Redesigning a three-helix minibinder against a CheW-like domain, one candidate at a time

The target is a CheW-like domain-containing protein from bacteria; domains of this family are best known from the signalling machinery of bacterial chemotaxis. Nobody measured binding here: both the structures and the effects described below came out of a structure prediction model.

Target sequence: MKMLFNKIYLLLKFDDRYLLLPQSDIELVETTSAFSRYELEEVMTFNLNKDLLIQPNSKKSNYIVLFKVELIALLCEEVENIKCEEIDVQELSSVMKLSKSPVTHLAIYKDQIACVSNSKALVKYLLEL

The binder is a 65-residue minibinder made of three helices.

Starting design: NFFFYFYLNFLLKLLDEFQKILKKLKKKKGRKPSKEEVYEAFEKFFPEEYKQLIKAEKKEKKKFN

Predicted structure:
């Protein structure tokens, strides 16, 4: 189906920024307290501010979102499952795609605008910070 | 590398300004903006900023003509 490969997106909220990731890219979503019960010794955990820059430490983020690849995780304040039919995805211009941005699309959900990314683009970005 | 960070920061600042516009629209109308109203604002706001970025690239490409 040419419409979408991804039926479900996760909407992450952190520092007044919204980020959409395909659910298919995500290994698990857990509360930070529940996540401590996992034996995850080599997971790189990132806490991002609204400018997609690394904050030095984990604050009281409520959730952790683990990618399927690279054992990389994001901390966020809120996470919500959203069906693709509930979002309106807008393509970025060719200029923005050529900049190797972690943001591949913009999306409108209700009265919010969100950045759309995926694990491939975002992991590449995070590892170069 | 510096060009990449400048473009990303510029995009994120545009999103912040756009969100302010949506908040003003919501306050002015006394209701959440309709899907069509959000789309109209989005197209008007973002194509103008992209035109400025594209102008810089077009100046580089004119050397081939």
């Amino acid at each position: 189906m040419k419409m979408l490969f991804n039926k479900i997106y996760l909407l992450l909220k952190f520092d007044d920024r919204y980020l959409l990731l395909p659910q298919s890219d995500i290994e698990l979503v857990e509360t930070t307290s529940a996540f401590s019960r996992y034996e995850l010794e080599e997971v790189m955990t990132f806490n991002l501010n609204k400018d997609l820059l690394i904050q030095p430490n984990s604050k009281k983020s409520n959730y952790i979102v683990l990618f399927k690849v690279e054992l990389i995780a994001l901390l966020c304040e809120e996470v919500e499952n959203i069906k693709c039919e509930e979002i309106d995805v807008q393509e970025l211009s060719s200029v923005m795609k050529l900049s190797k941005s972690p943001v591949t699309h913009l999306a409108i959900y209700k009265d919010q605008i969100a950045c759309v990314s995926n694990s491939k683009a975002l992991v590449k970005y995070l590892l170069e910070l | 590398n510096f060009f990449f960070y400048f473009y990303l920061n510029f995009l994120l600042k545009l999103l912040d300004e756009f969100q302010k516009i949506l908040k003003k629209l919501k306050k002015k109308k006394g209701r959440k903006p309709s899907k069509e109203e959000v789309y109209e604002a989005f197209e008007k706001f973002f194509p103008e900023e992209y035109k400025q970025l594209i102008k810089a690239e077009k100046k580089e490409k004119k050397k081939f003509n």

In the starting model, helix 1 did most of the work. Phe4 and Leu8 sat near its beginning, against target residues Pro102 and Tyr125, with Phe4 also touching Lys100 and Ser101. Tyr5 met Leu129, and Leu11 met Val103. Midway along, Leu12 lay over Arg17, Asp51 and Leu52, while Asp16 paired its negative charge with Arg17 and Lys50, though with the like charge of Asp51 close by. Further on, Leu15 and Phe18 reached the greasy patch around Leu106 and Ile113, and Gln19 hydrogen-bonded to the backbone of Asp111. Helix 2 added Lys35, Val38, Tyr39 and Phe42, which covered parts of Asp88, Gln90, Ile108, Leu106 and Ile113. Phe46, just after it, touched Leu106 and Ile113 too. Helix 3 had no steady contact with the target.

Each candidate below was compared with the best design so far, called the parent. A candidate predicted to be better became the new parent; otherwise the parent stayed.

The first candidate combined L12Y and F42W. Set against the parent, it was predicted to be far worse. Leu12 had rested on the target's Arg17, Asp51 and Leu52, and Phe42 on Gln90, Leu106 and Ile113. With both side chains enlarged, the model no longer placed the binder with confidence. Both spots were already filled, so the extra bulk probably had nowhere to go, but the pair can't be separated. The parent stayed.

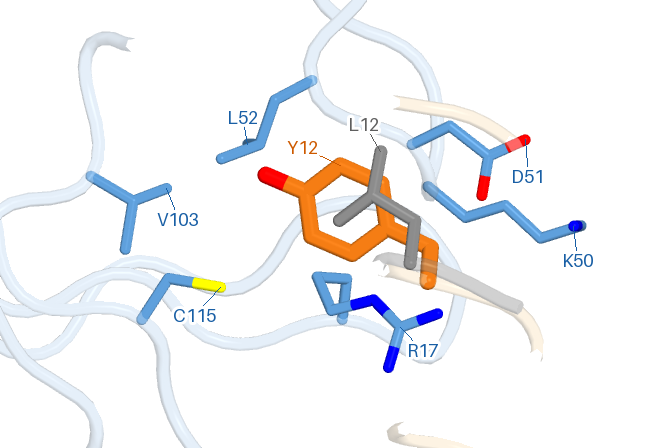
Close-up of L12Y, with the old side chain in gray, the new one in orange and target residues Arg17, Lys50, Asp51, Leu52, Val103 and Cys115 in blue. The close-ups each come from a single predicted structure, whose polar contacts are dashed; only those that persist from model to model count as bonds in the text.

Next came L12Q with E57I. This pair was expected to weaken binding. Residue 57 is on helix 3 and had no steady contact with the target in the parent, so the change at 12 is the likelier source of trouble, though not a proven one. Glutamine is close to leucine in length but polar, which probably suits the contact with Leu52 less well. The model gave no trustworthy placement for either new side chain, and the parent was kept.

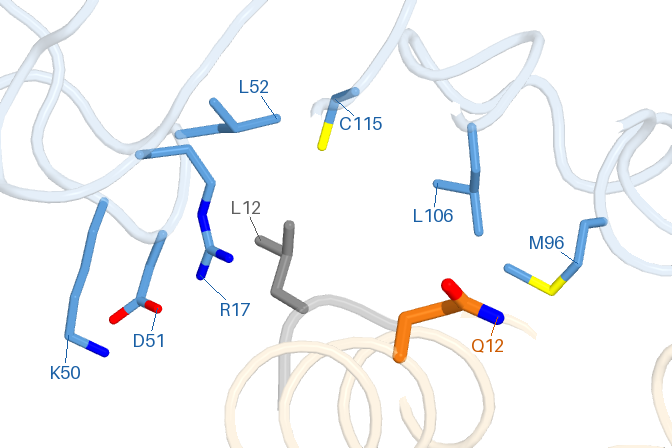
Close-up of L12Q, laid onto the earlier design's pose, with target residues Arg17, Lys50, Asp51, Leu52, Met96, Leu106 and Cys115.

Another candidate carried D16Y and L53V. Predicted affinity for this variant went down, by a large margin. The binder's Leu53, on helix 3, had no steady target contact, whereas Asp16 on helix 1 formed salt bridges with Arg17 and Lys50. Tyrosine has no negative charge to offer those two, which is a plausible reason for the drop. Confidence in the pose was lost as well, and the parent remained in place.

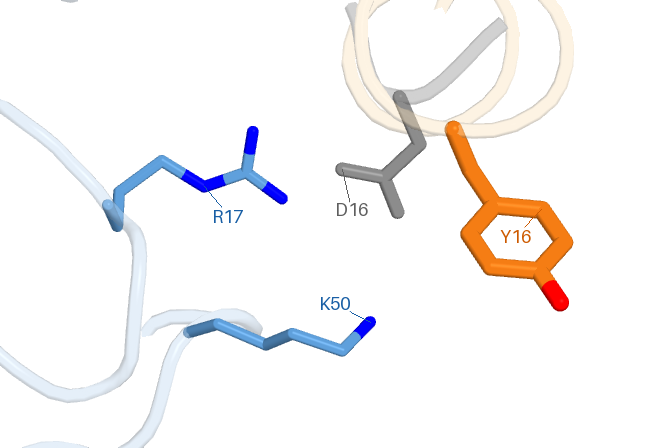
Close-up of D16Y, laid onto the earlier design's pose, with target residues Arg17 and Lys50.

A four-edit candidate followed: F4Y, K32R, P33R and Y39H. Against the parent, the prediction was again far worse. Phe4 had been nestled among Lys100, Ser101, Pro102 and Tyr125. Pro33, in the loop between helices 1 and 2, had touched Asp111, with Lys32 only grazing it. Tyr39 on helix 2 had hydrogen-bonded to Asp88 and covered Ile108. Histidine is smaller than tyrosine and may have covered less there, but with four changes and no reliable pose, the blame can't be assigned. The parent stood.

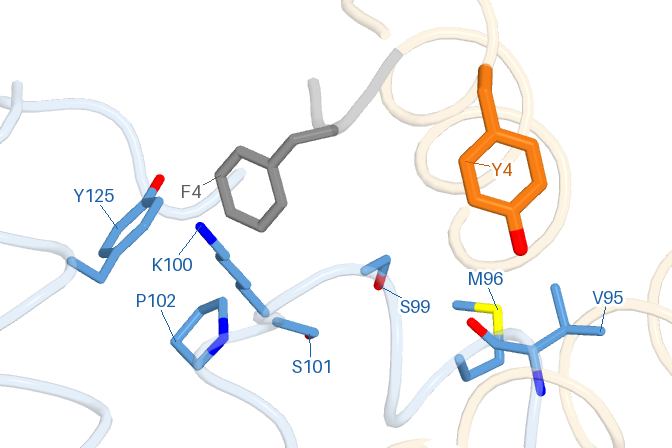
Close-up of F4Y, laid onto the earlier design's pose, with target residues Val95, Met96, Ser99, Lys100, Ser101, Pro102 and Tyr125.

Then Y7R, L15V, L22Y and L53A were tried together. The set was expected to improve binding, and all four edits were carried forward. The binder shifted on the target. Residue 7, idle as tyrosine, now lay against Leu98 as arginine. Val15 kept Leu106 but swapped Ile113 for Cys115. Leu22 had hardly met Asp111; Tyr22 hydrogen-bonded to it and also covered Ile108, a pairing that suits a side chain both aromatic and polar. Ala53 still had no steady contact. Tyr5 gained the target's Leu53 and Tyr125, and Leu14 gained Met96, while Asp16 lost Lys50 but also moved away from Asp51, and Phe42 lost Ile113. The gain belongs to the set, not to any one edit.

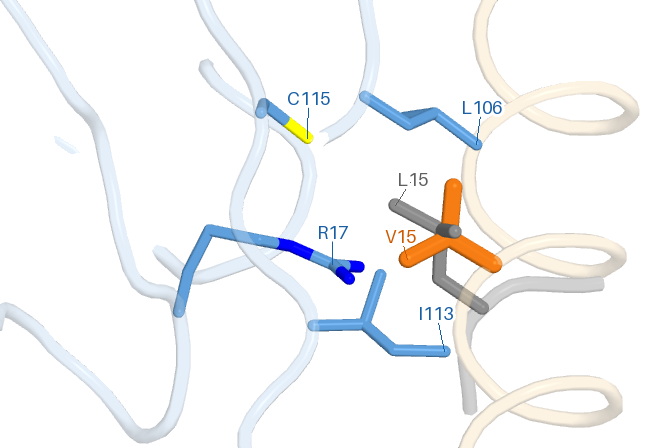
Close-up of L15V, with target residues Arg17, Leu106, Ile113 and Cys115.

On this new parent, the edits were L11Y, L12V, V15I and E60D. Predicted affinity for the combination fell sharply. Three of the four changed neighboring contact positions on helix 1: Leu11 against Met96 and Val103, Leu12 against Arg17, Asp51 and Leu52, and Val15 against Leu106 and Cys115. Glu60, on helix 3, touched nothing steadily. Valine is shorter than leucine and may have left the space at 12 underfilled, but the other edits could matter just as much. With no dependable pose to inspect, the parent was retained.

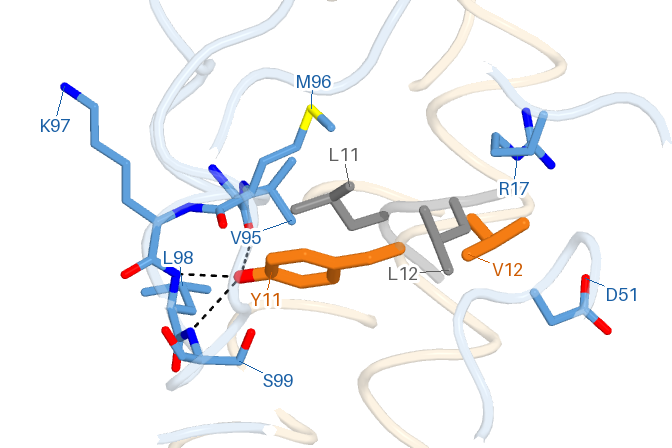
Close-up of L11Y and L12V, with target residues Arg17, Asp51, Val95, Met96, Lys97, Leu98 and Ser99.

The following candidate held L11F, K35S, A53F and I54Q. Compared with the parent, it was predicted to be about equivalent. Phe11 kept Met96 and Val103 and added Leu106. On helix 3, Phe53 and Gln54 both settled against Val95, where Ala53 had touched nothing and Ile54 very little. On helix 2, Ser35 gave up most of the lysine's contact with Gln90. Tyr5 also gained a hydrogen bond to the backbone of Glu128. More contacts did not bring a better prediction, and the contacts themselves don't say why. None of these edits was carried forward.

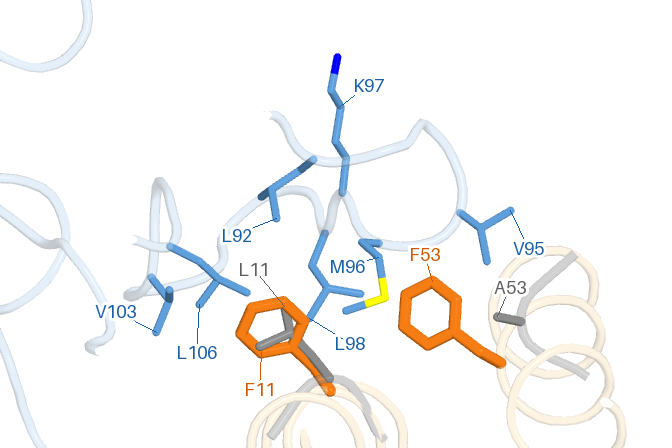
Close-up of L11F and A53F, with target residues Leu92, Val95, Met96, Lys97, Leu98, Val103 and Leu106.

L8F was then paired with Y22H. The pair was expected to weaken binding severely. In the parent, Leu8 fitted against Leu98, Pro102 and Tyr125, while Tyr22 covered Ile108 and Asp111 and hydrogen-bonded to the latter. Phenylalanine is bulkier than leucine and may not have fitted at 8; histidine gives a smaller ring at 22. Either could have contributed, and the model lost its confident placement. The parent was unchanged.

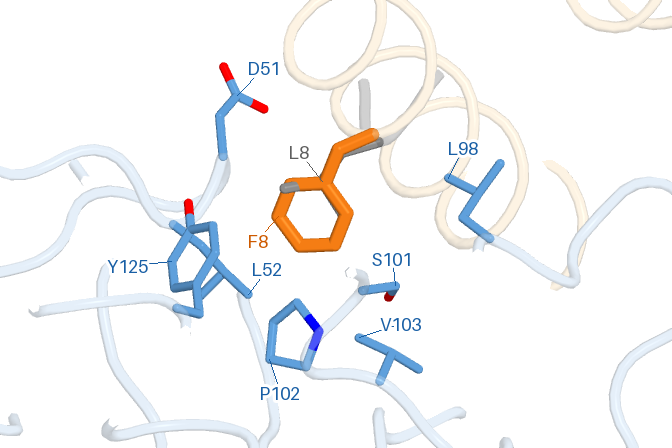
Close-up of L8F, with target residues Asp51, Leu52, Leu98, Ser101, Pro102, Val103 and Tyr125.

Q19L and Y39L formed the next pair. Predicted affinity went up, and both edits joined the parent. On paper, Gln19 had looked busy, with hydrogen bonds to Gln112 and to the backbone of Asp111 and Ile113. Leu19 gave those up and simply lay on Gln112 and Ile113. Leucine has no polar group to strip of water, which may help beside Ile113. Leu39 rested on Glu91 and Ser93, where Tyr39 had made only slight contact with Ser93. Around them, Tyr22 traded Asp111 for a hydrogen bond to Asp88, Lys23 began hydrogen-bonding to the backbone of Asp111, and Val15 reached Ile113. Lys26 lost its packing against Asp111.

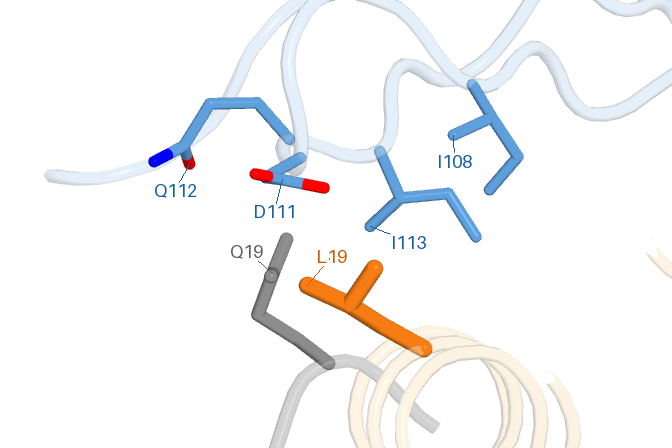
Close-up of Q19L, with target residues Ile108, Asp111, Gln112 and Ile113.

A further candidate joined R7L to L14Y. Against the parent, it was predicted to be far worse. Arg7 had been hydrogen-bonding to the backbone of Lys97 while lying along Leu98, and Leu14 had covered Met96. A leucine at 7 cannot make that hydrogen bond, and a tyrosine at 14 is much larger than the leucine it replaced. Which mattered more is unknown, since the pose was unreliable. The parent held.

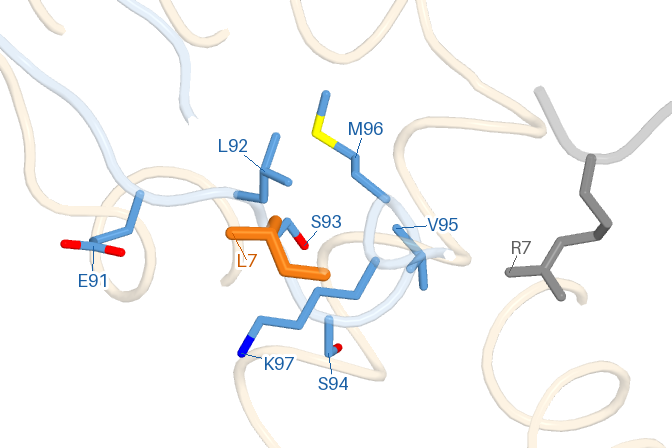
Close-up of R7L, laid onto the earlier design's pose, with target residues Glu91, Leu92, Ser93, Ser94, Val95, Met96 and Lys97.

Y5D was tested alongside L12Q. The combination was expected to weaken binding by a large amount. Tyr5 had covered the target's Leu53 and Leu129, both greasy, and a charged aspartate is a poor match for such neighbors. Leu12 again lost its apolar side chain over Arg17, Asp51 and Leu52. Both edits put polarity where the parent had packing, and no confident pose came back to tell them apart. The parent was kept.

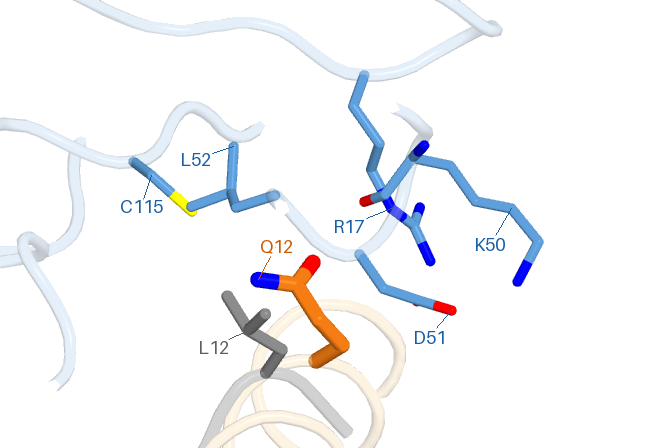
Close-up of L12Q, with target residues Arg17, Lys50, Asp51, Leu52 and Cys115.

L8F returned, this time with Y22P. Predicted affinity dropped heavily. Tyr22 had been hydrogen-bonding to Asp88 and covering Ile108. Proline can do neither in the same way, and it tends to disrupt a helix when placed within one, as it would be here. That alone could explain the result, so this test says little more about Phe8, which would have replaced the leucine facing Leu98, Pro102 and Tyr125. The parent stayed as it was.

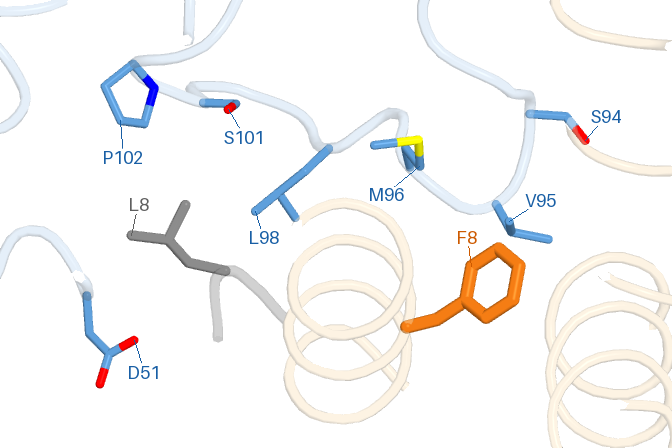
Close-up of L8F, laid onto the earlier design's pose, with target residues Asp51, Ser94, Val95, Met96, Leu98, Ser101 and Pro102.

F4K and L12F made up another candidate. Relative to the parent, it was predicted to be worse. This time the model did show a pose. Phe12 kept Arg17, Asp51 and Leu52 and even added Cys115. Phe4, by contrast, had covered Leu98, Lys100 and Tyr125, while Lys4 only skimmed Glu128 and Leu129. Swapping an aromatic ring for a positive charge near Lys100 is the more likely cost. Nearby, Tyr5 lost Leu129 and Arg7 lost both Lys97 and Leu98, despite small gains by Leu8, Leu11 and Leu14. Neither edit was adopted.

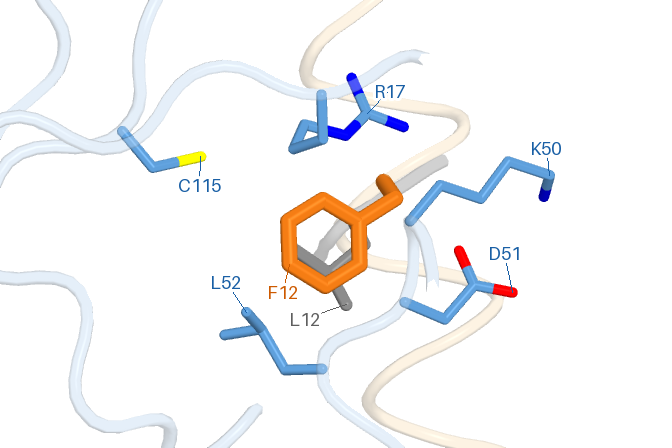
Close-up of L12F, with target residues Arg17, Lys50, Asp51, Leu52 and Cys115.

Y22Q and K26P came together, both near the end of helix 1. The pair was expected to weaken binding greatly. Tyr22 had offered a ring to Ile108 and a hydrogen bond to Asp88; glutamine could still hydrogen-bond but has no ring. Lys26 had formed a salt bridge with Asp111, which proline, being uncharged, cannot. The loss of that charge pair is a reasonable suspect, but not the only one. The parent remained.

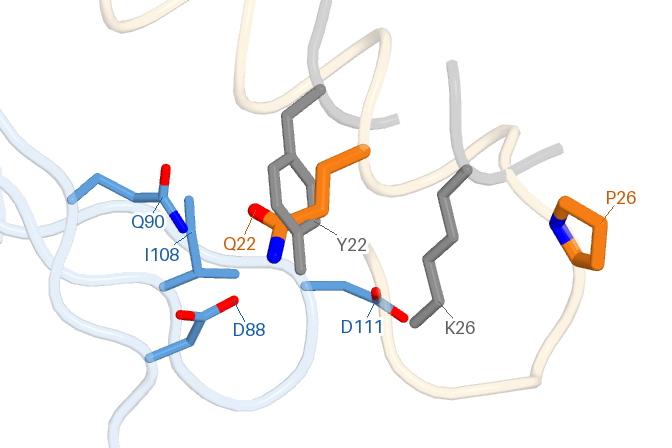
Close-up of Y22Q and K26P, laid onto the earlier design's pose, with target residues Asp88, Gln90, Ile108 and Asp111.

Two helix 1 leucines were replaced in the candidate L12R plus L19N. Predicted affinity went far down. Leu12 sat against Arg17, so an arginine there would bring two positive charges together. Leu19 had rested on Gln112 and Ile113, and asparagine is shorter and polar. The charge clash is the simplest explanation, but the pose was too uncertain to confirm it. The parent was left alone.

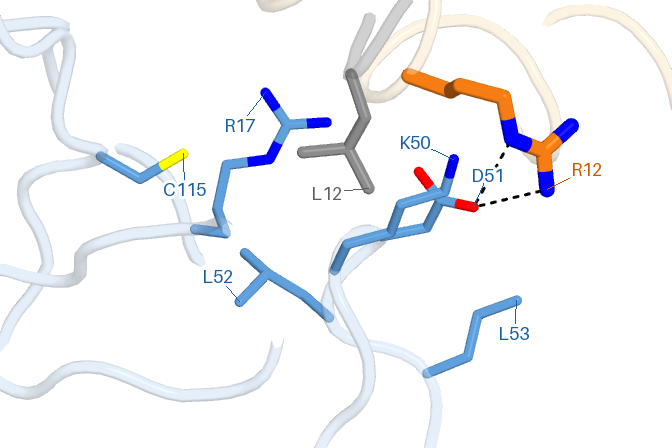
Close-up of L12R, with target residues Arg17, Lys50, Asp51, Leu52, Leu53 and Cys115.

R7T and L8Y changed two adjacent residues. Beside the parent, the pair was predicted to be far worse. Arg7 had reached the backbone of Lys97 and the side of Leu98, and threonine is much too short to replace that reach. Leu8 had fitted against Leu98, Pro102 and Tyr125, and tyrosine is both larger and more polar. The two effects can't be split, and the model offered no firm pose. The parent was retained.

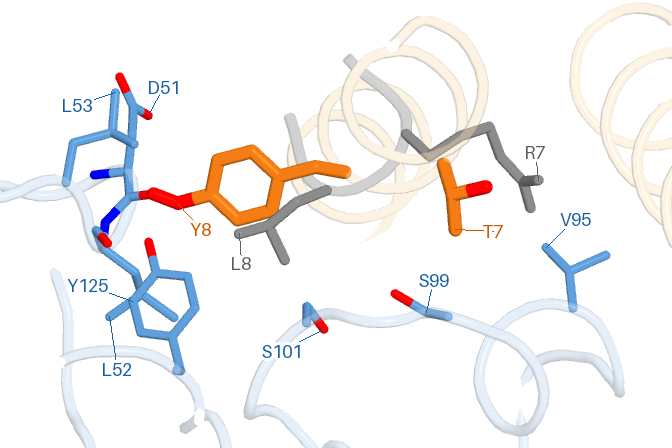
Close-up of L8Y and R7T, with target residues Asp51, Leu52, Leu53, Val95, Ser99, Ser101 and Tyr125.

L8M was combined with K35S. The pair was expected to improve binding, and both edits were carried forward. Met8 left Leu98, Pro102 and Tyr125 and lay instead on the target's Leu52 and Leu53; its slim, flexible chain may have made that easier. Ser35 hydrogen-bonded to Gln90 and to the backbone of Glu91, where Lys35 had made only faint contact. Elsewhere, Phe4 exchanged Leu98 for Leu129, Asn9 met Asp51 and Leu11 met Leu98, while Tyr5 lost Leu129 and Arg7 lost its hydrogen bond to Lys97. The credit is shared between the two edits.

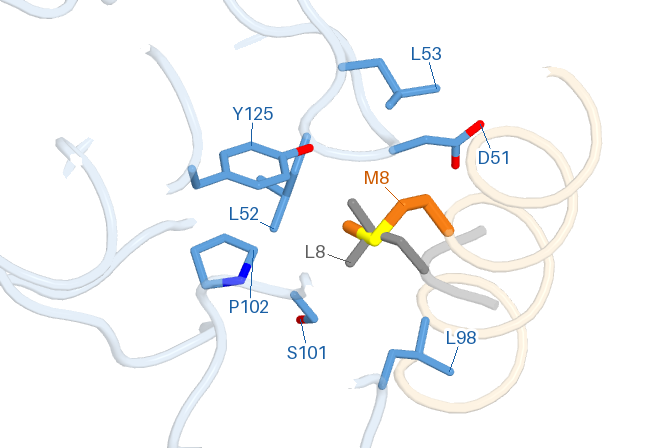
Close-up of L8M, with target residues Asp51, Leu52, Leu53, Leu98, Ser101, Pro102 and Tyr125.

That candidate was the best overall. It carries Y7R, L8M, L15V, Q19L, L22Y, K35S, Y39L and L53A, and it was predicted to bind far better than the starting design, with a confidently modelled interface.

Best design: NFFFYFRMNFLLKLVDEFLKIYKKLKKKKGRKPSSEEVLEAFEKFFPEEYKQAIKAEKKEKKKFN

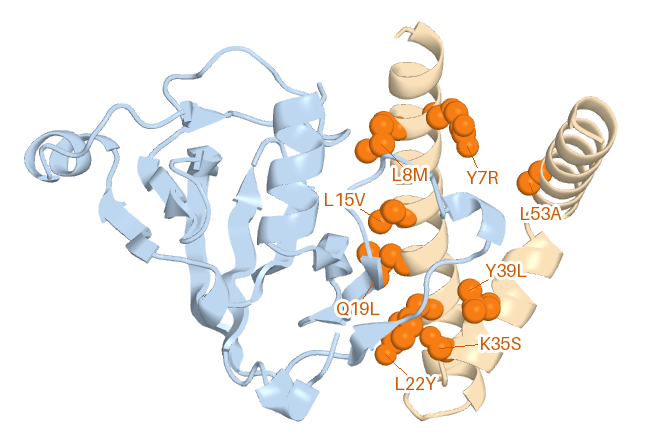
The whole final complex, with the target in pale blue, the binder in pale orange and the side chains that differ from the start shown as orange spheres.

What does this target seem to want from a binder? The predictions favor a mostly apolar helix 1 with a few well-placed polar groups. Position 12, over Arg17, Asp51 and Leu52, is best left as leucine: tyrosine, glutamine, valine, phenylalanine and arginine all appeared in weaker candidates, though always with other edits. Position 8 favors a slim, flexible side chain, with methionine in the best design and phenylalanine and tyrosine only in losing ones. Position 4 favors phenylalanine beside Lys100 and Tyr125, and position 19 favors leucine against Gln112 and Ile113. Leucine at 11 and 14 suits the area around Met96; phenylalanine at 11 looked neutral in its one test, while tyrosine at either position came with large losses. Valine at 15 served well near Leu106 and Ile113.

The polar positions need more specific chemistry. Arginine at 7, along Leu98, came with a gain, and leucine or threonine there with losses. Aspartate at 16 answers Arg17. Tyrosine at 22 combines a ring for Ile108 with a hydrogen bond to Asp88, and histidine, glutamine and proline all went with large drops. Serine at 35 helped alongside methionine at 8, but made no clear difference in an earlier combination. The predictions advise against a positive charge facing Arg17 or Lys100, a negative one among the leucines near position 5, and proline late in helix 1. Because every candidate changed at least two residues, these are well-supported hunches, best checked one edit at a time.